# Nanobody swaps against a Nocardiopsis response regulator

## The starting design

The starting design was a 126-residue nanobody (VHH) for which no binding pose could be assigned with confidence. Its target was a response regulator transcription factor from Nocardiopsis, possibly a single domain of that protein. All structures and outcomes here were computed, and none was measured in an experiment.

Target sequence: MQTHPWSPYAGPPLCPEAVEDLTERELQVLLLVASGYSNREISRRMTVTERTVKAHITRIFEKLGVESRVQAALTFVVSRCPACSALVAHDRAAADTAREA

Starting nanobody: QVQLQESGGGLVQAGGSLRLSCAASGGKISFILKAWFRQAPGKAREFAAGIDILEDYTDYEDSVKGRFTISRDNAKNTMYLQMNSLKPEDTAVYYCAATRYLSSGPLSTEGIYEYWGKGTQVTVSS

A model of the two together, with the target as the first chain:
Amino acid sequence: MQTHPWSPYAGPPLCPEAVEDLTERELQVLLLVASGYSNREISRRMTVTERTVKAHITRIFEKLGVESRVQAALTFVVSRCPACSALVAHDRAAADTAREA
Amino acid sequence: QVQLQESGGGLVQAGGSLRLSCAASGGKISFILKAWFRQAPGKAREFAAGIDILEDYTDYEDSVKGRFTISRDNAKNTMYLQMNSLKPEDTAVYYCAATRYLSSGPLSTEGIYEYWGKGTQVTVSS
């Protein structure tokens, strides 16, 4: 386990482990969010309404403990990049504390 | 721990069909990529078919293309391999494999898969 004294991420704590709590449908939506697709593009690709996409994103934000699309995308990338976890290890501990505060 | 389990193998006559299933259990986990590999007696394990979570990308080993169809049911976290027009050379142990990780390499790369089933025997008699 590597510890980094600095991190390029200066935002609120992230909890990459929370990605494992998403349904596969929610993970499909999150993958498209992280790939830079708009809600309209996601709705077309998944053959659902934009309202349905927004509902999925709301549930994703709640499960991940994030407030923005950028934070959700970063959480996903870190969860699916083994090398990246060392760069944000302290953020996971802080994220758990922040969510309970 | 997450475990993969194959089912649907067995003995079938040449020209016949089988449908293999691969189910995940032992935890809440969602996979980005899934694949079937097979190992014939005395041969190395080889890629048969792969699929991503969006079902937009599938890939097949040349000898099975047109005869095998991979699919997934993301609601049930289950993957299938429909095998039609089976030949004696399709006789092998078939393994399902899956990973949570994105990969820049081809789906045929064994090393990208984190989880493997124990395999199911498919025997095609002439």

Residues are numbered sequentially along each chain, without an antibody numbering scheme. Every swap was made in the nanobody, and each design was built on and compared with the incumbent, the best design up to that point.

## The CDR loops

Design 1 carried S103G in CDR3, at a serine with no assignable contacts. Predicted affinity was lower. The pose stayed uncertain, so contacts offered no explanation.

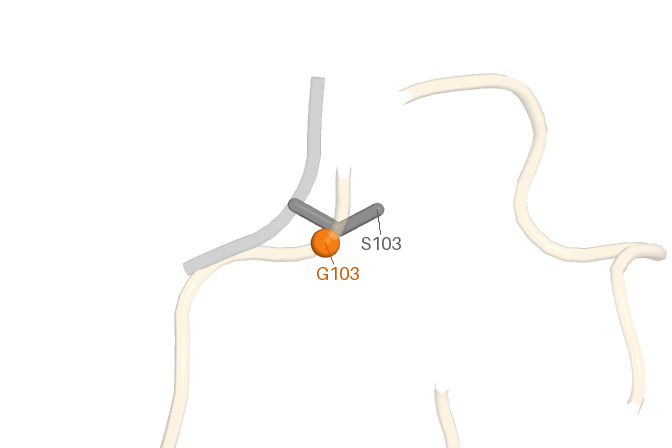
S103G, with the old binder laid onto the new pose and no target residue near enough to draw; close-ups show old side chains in gray, new ones in orange and target residues in blue. These views use one predicted model apiece and draw its polar contacts as dashes; the discussion ignores those that don't recur across predictions.

Design 2 combined I32T/I53N, replacing isoleucines in CDR1 and CDR2 whose partners were unknown. The pair lowered predicted affinity. Both swaps traded hydrophobic surface for polar groups, but with the pose unresolved neither could be tied to a lost contact.

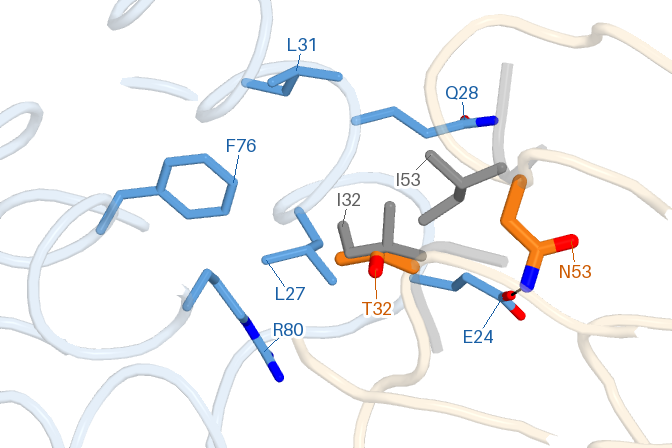
I32T/I53N with target Glu24, Leu27, Gln28, Leu31, Phe76 and Arg80.

In design 3, F31R put a positive charge in place of a CDR1 aromatic ring that had no established partner. Predicted affinity fell, and the model still gave no dependable placement.

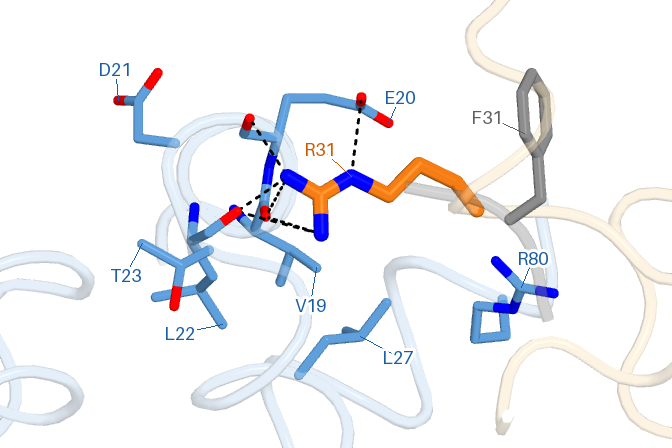
F31R with target Val19 through Thr23, Leu27 and Arg80.

Design 4 introduced a negative charge into CDR3 through T99D, where the threonine's contacts were likewise undefined. The result was lower predicted affinity, with no trustworthy pose to interpret.

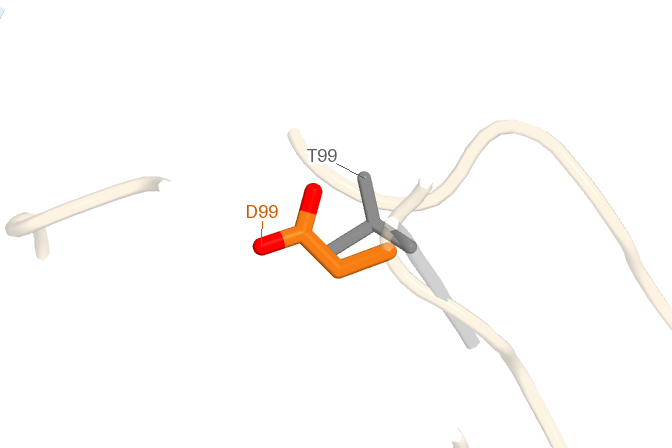
T99D, with the old binder laid onto the new pose and no target residue near enough to draw.

Design 5, I29V/F31L, shortened two hydrophobic CDR1 side chains of unknown contacts. Its predicted affinity was below the incumbent's. The pose remained unsettled, and the two effects could not be separated.

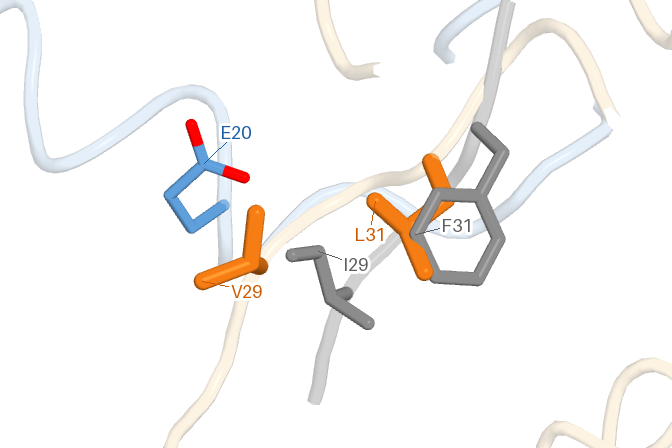
I29V/F31L with target Glu20.

Design 6, K28V/R100Q, removed positive charges from CDR1 and CDR3, neither with a known partner. Predicted affinity was lower. The lost charge may have mattered, but no reliable pose supported that reading.

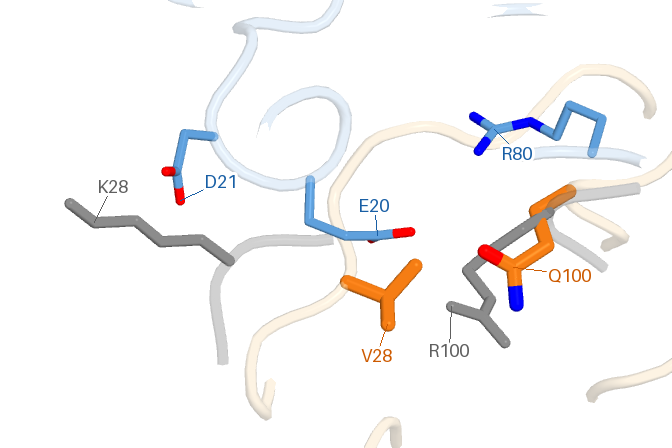
K28V/R100Q with target Glu20, Asp21 and Arg80.

Design 7 carried E55G, removing an acidic CDR2 side chain with no defined contacts. Predicted affinity was far higher, and this design became the incumbent. A credible pose emerged, although Gly55 itself made no consistent contact. The nanobody lay against a surface bearing target Glu20, Asp21 and Glu24, so losing a negative charge may have eased repulsion. Glycine may also have let CDR2 adopt a more suitable shape.

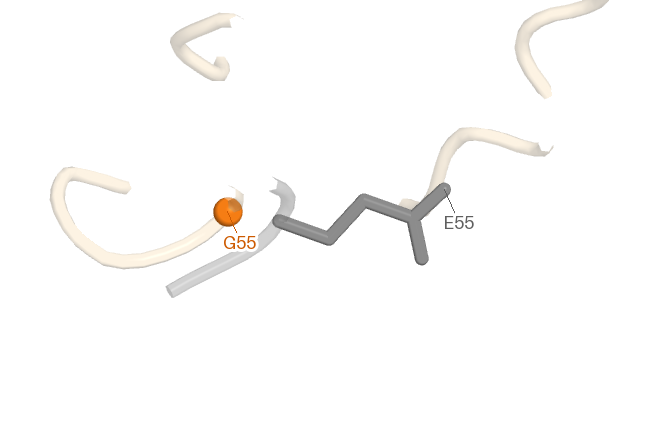
E55G, with no target residue near enough to draw.

## The acidic patch and the adjoining leucines

Design 8 combined K34H/R100Q. In the incumbent, Lys34 formed a salt bridge with target Glu24, while Arg100 formed one with target Glu20 and hydrogen-bonded through its backbone to target Arg80. Predicted affinity dropped sharply.

His34 had no persistent contact, and Gln100 kept the backbone bond and rested against Arg80. Elsewhere, binder Phe31 lost its backbone bond to target Glu24 and binder Ile32 left target Leu27. Binder Ser30 exchanged its bond to target Leu22 for one to Glu20, and binder Ile53 gained contacts with Glu24 and Gln28. These rearrangements probably could not compensate for the missing salt bridges.

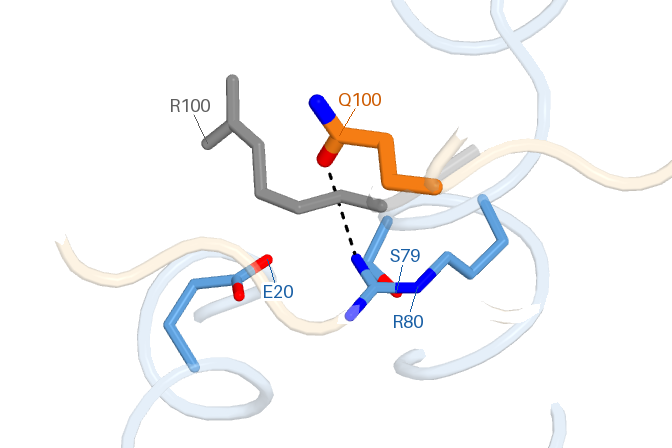
R100Q with target Glu20, Ser79 and Arg80.

Design 9, I53T/R100N, changed the isoleucine lying against target Leu27 and Gln28 together with the arginine paired with target Glu20. Predicted affinity was far lower, and the pose became uncertain. Threonine offers less hydrophobic surface and asparagine is short and neutral, so either swap could have contributed.

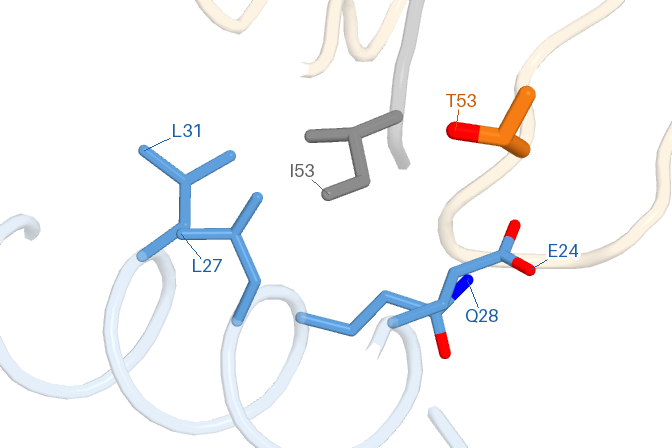
I53T with target Glu24, Leu27, Gln28 and Leu31.

Design 10 carried L54G/G105A. Leu54 had packed against target Leu31 and Leu32, whereas Gly105 in CDR3 had no regular partner. Predicted affinity rose, and both swaps passed into the new incumbent.

Gly54 only grazed target Gln28, and Ala105 made no stable contact. However, binder Arg100 now packed against target Arg80 and binder Leu102 against target Phe76, while binder Lys28 came close to the like-charged target Lys63. A trimmed CDR2 or a stiffer CDR3 may have let CDR3 seat better, outweighing the lost leucine packing.

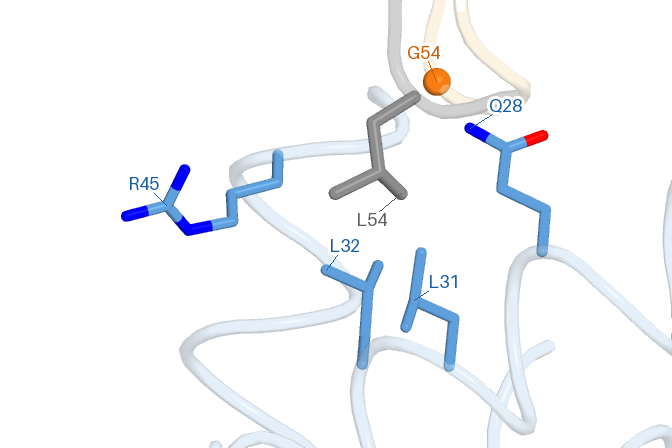
L54G with target Gln28, Leu31, Leu32 and Arg45.

## CDR1 and its CDR2 neighbours

Design 11 paired I29P/D52N. Ile29 had only brushed target Glu20 and Glu24, and Asp52 had no lasting contact. A large fall in predicted affinity followed, and the model could no longer place the nanobody reliably. Proline restricts the backbone and may have distorted CDR1, though this design did not isolate it.

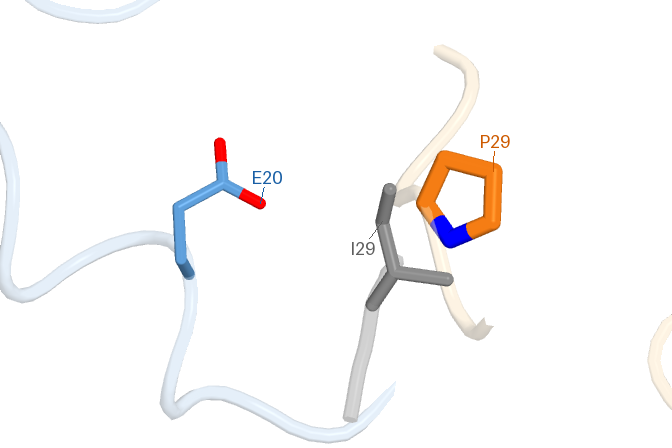
I29P with target Glu20.

Design 12, K28R/F31V, altered two CDR1 residues. Lys28 had lain against target Asp21 and near target Lys63, and the backbone of Phe31 had bonded to target Glu24. Predicted affinity was much lower, with no convincing pose. Arginine preserved the charge, so its bulkier tip or a change in loop shape after loss of the ring could have been responsible.

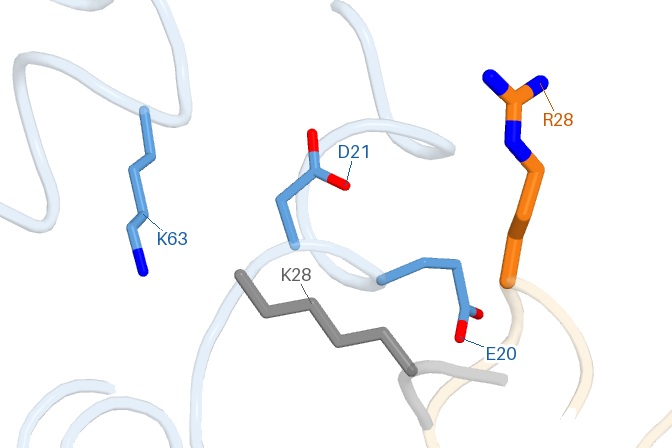
K28R with target Glu20, Asp21 and Lys63, the variant laid onto the earlier design's pose.

Design 13 combined L33D/D52N/Y57R at CDR1 and CDR2 positions that did not consistently touch the target. Predicted affinity was higher, and all three swaps were carried forward.

The new side chains also lacked regular contacts. Binder Ser30 gained a backbone bond to target Glu20 while ceasing to pack on Glu24, and framework Asn74 gained a backbone-to-backbone bond with target Glu24. Binder Lys28 moved away from target Lys63. The benefit was probably indirect, through loop positioning or a more positive net charge, and could not be assigned to one swap. The presence of D52N here also made proline the likelier problem in design 11.

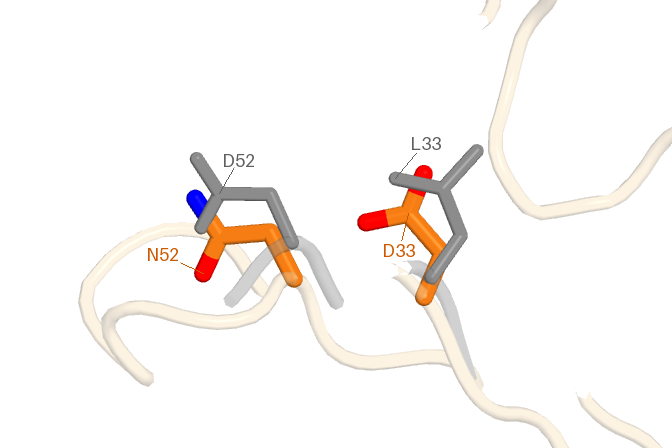
L33D and D52N, with no target residue near enough to draw.

Design 14 carried K28L alone, replacing the lysine that lay against target Asp21. Predicted affinity fell steeply. Leu28 made only glancing contact with target Glu20 and Asp21, and binder Ser30 lost its backbone bond to Glu20. A long, flexible, positive side chain probably suited this acidic edge better than a branched hydrocarbon.

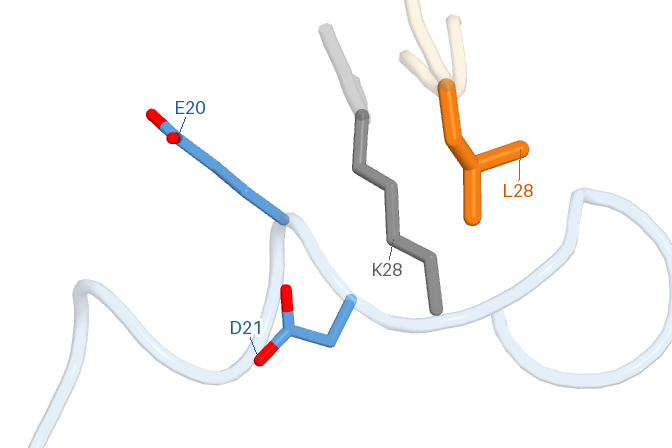
K28L with target Glu20 and Asp21.

## CDR3 and the surface around target Arg80

Design 15 combined I29V/L102G. Ile29 had lightly touched target Glu20 and Glu24, while Leu102 had packed against target Phe76 and Arg80 and shared a backbone-to-backbone bond with Arg80. Predicted affinity was far below the incumbent's. Val29 retained its light contacts, but Gly102 no longer engaged the target. Loss of the leucine was therefore the likelier cause, although it was not tested alone.

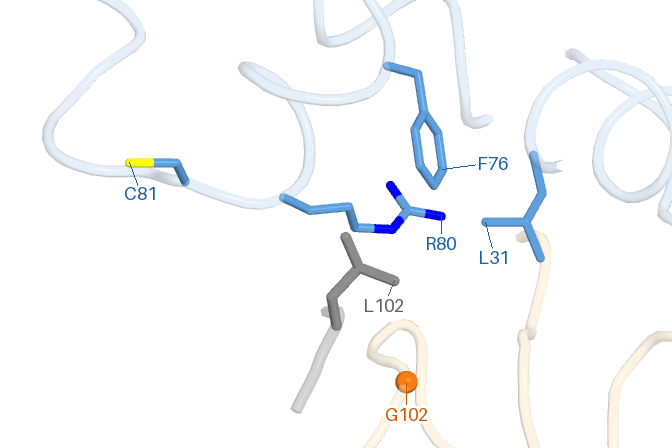
L102G with target Leu31, Phe76, Arg80 and Cys81.

Design 16 carried R100Q by itself, at the arginine that formed a salt bridge with target Glu20 and packed against target Arg80. The swap greatly lowered predicted affinity. Gln100 made only a backbone hydrogen bond to Arg80, and binder Lys28 lost its packing on target Asp21. Glutamine is polar but neutral, which suggested that charge and reach mattered at this position.

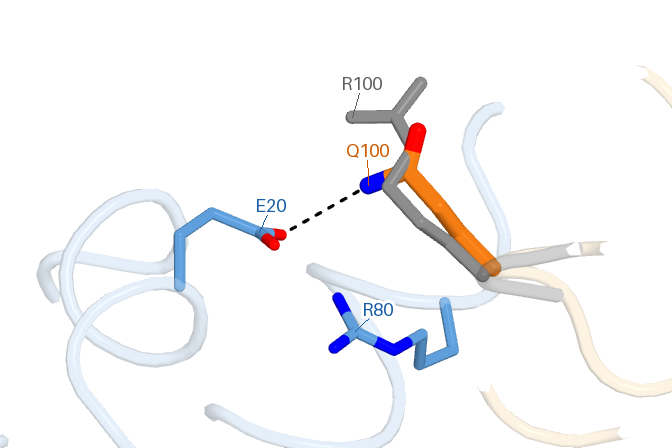
R100Q with target Glu20 and Arg80.

Design 17, R100Y, placed an aromatic ring at the same site between target Glu20 and Arg80. Predicted affinity was far lower, and confidence in the pose was lost. Bulk apparently could not replace the salt bridge, consistent with the lower predicted affinity of every design carrying glutamine or asparagine here.

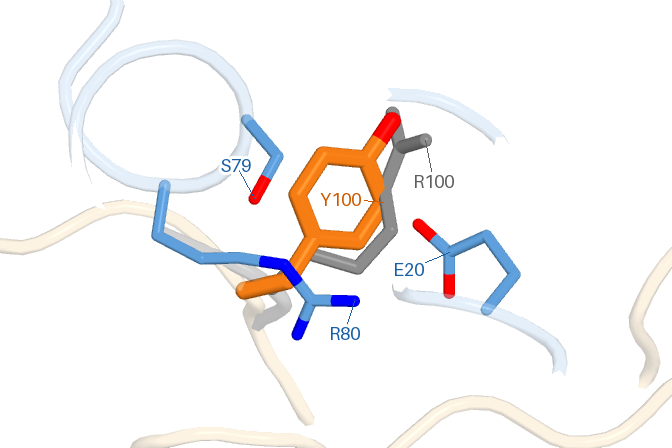
R100Y with target Glu20, Ser79 and Arg80, the variant laid onto the earlier design's pose.

## The complete interface

Design 13 was the best overall, carrying L33D/D52N/L54G/E55G/Y57R/G105A. Its interface was confidently modelled, and its predicted affinity was far higher than that of the start.

Final nanobody: QVQLQESGGGLVQAGGSLRLSCAASGGKISFIDKAWFRQAPGKAREFAAGINIGGDRTDYEDSVKGRFTISRDNAKNTMYLQMNSLKPEDTAVYYCAATRYLSSAPLSTEGIYEYWGKGTQVTVSS

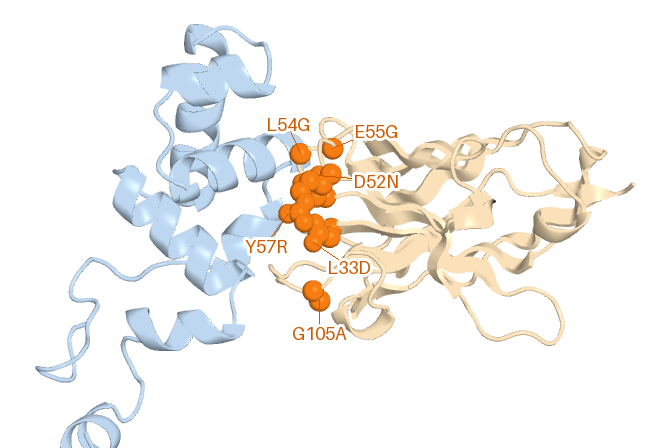
The whole final complex, with the target in pale blue, the binder in pale orange and side chains that differ from the start as orange spheres.

The predictions favored positive side chains facing the target's helical acidic patch: binder Arg100 at Glu20, Lys34 and framework Arg72 at Glu24, and Lys28 against Asp21. Only positions 28 and 100 among these were changed singly, and both lost much predicted affinity with neutral replacements.

Beside that patch, the models favored hydrophobic binder residues: Ile32 against target Leu27 and Phe76, Ile53 against Leu27 and Gln28, Tyr101 against Arg80 and Pro82, and Leu102 against Phe76 and Arg80. Binder Ser30, Phe31, Asn74 and Asn77 added hydrogen bonds, many involving backbone atoms.

The retained swaps all lay outside the main contacts, and the predictions favored glycine over glutamate at binder position 55 most clearly. They argued against neutralizing the basic contact residues and, on evidence mostly from combined swaps, against proline at 29 or smaller side chains at 31, 32, 53 and 102.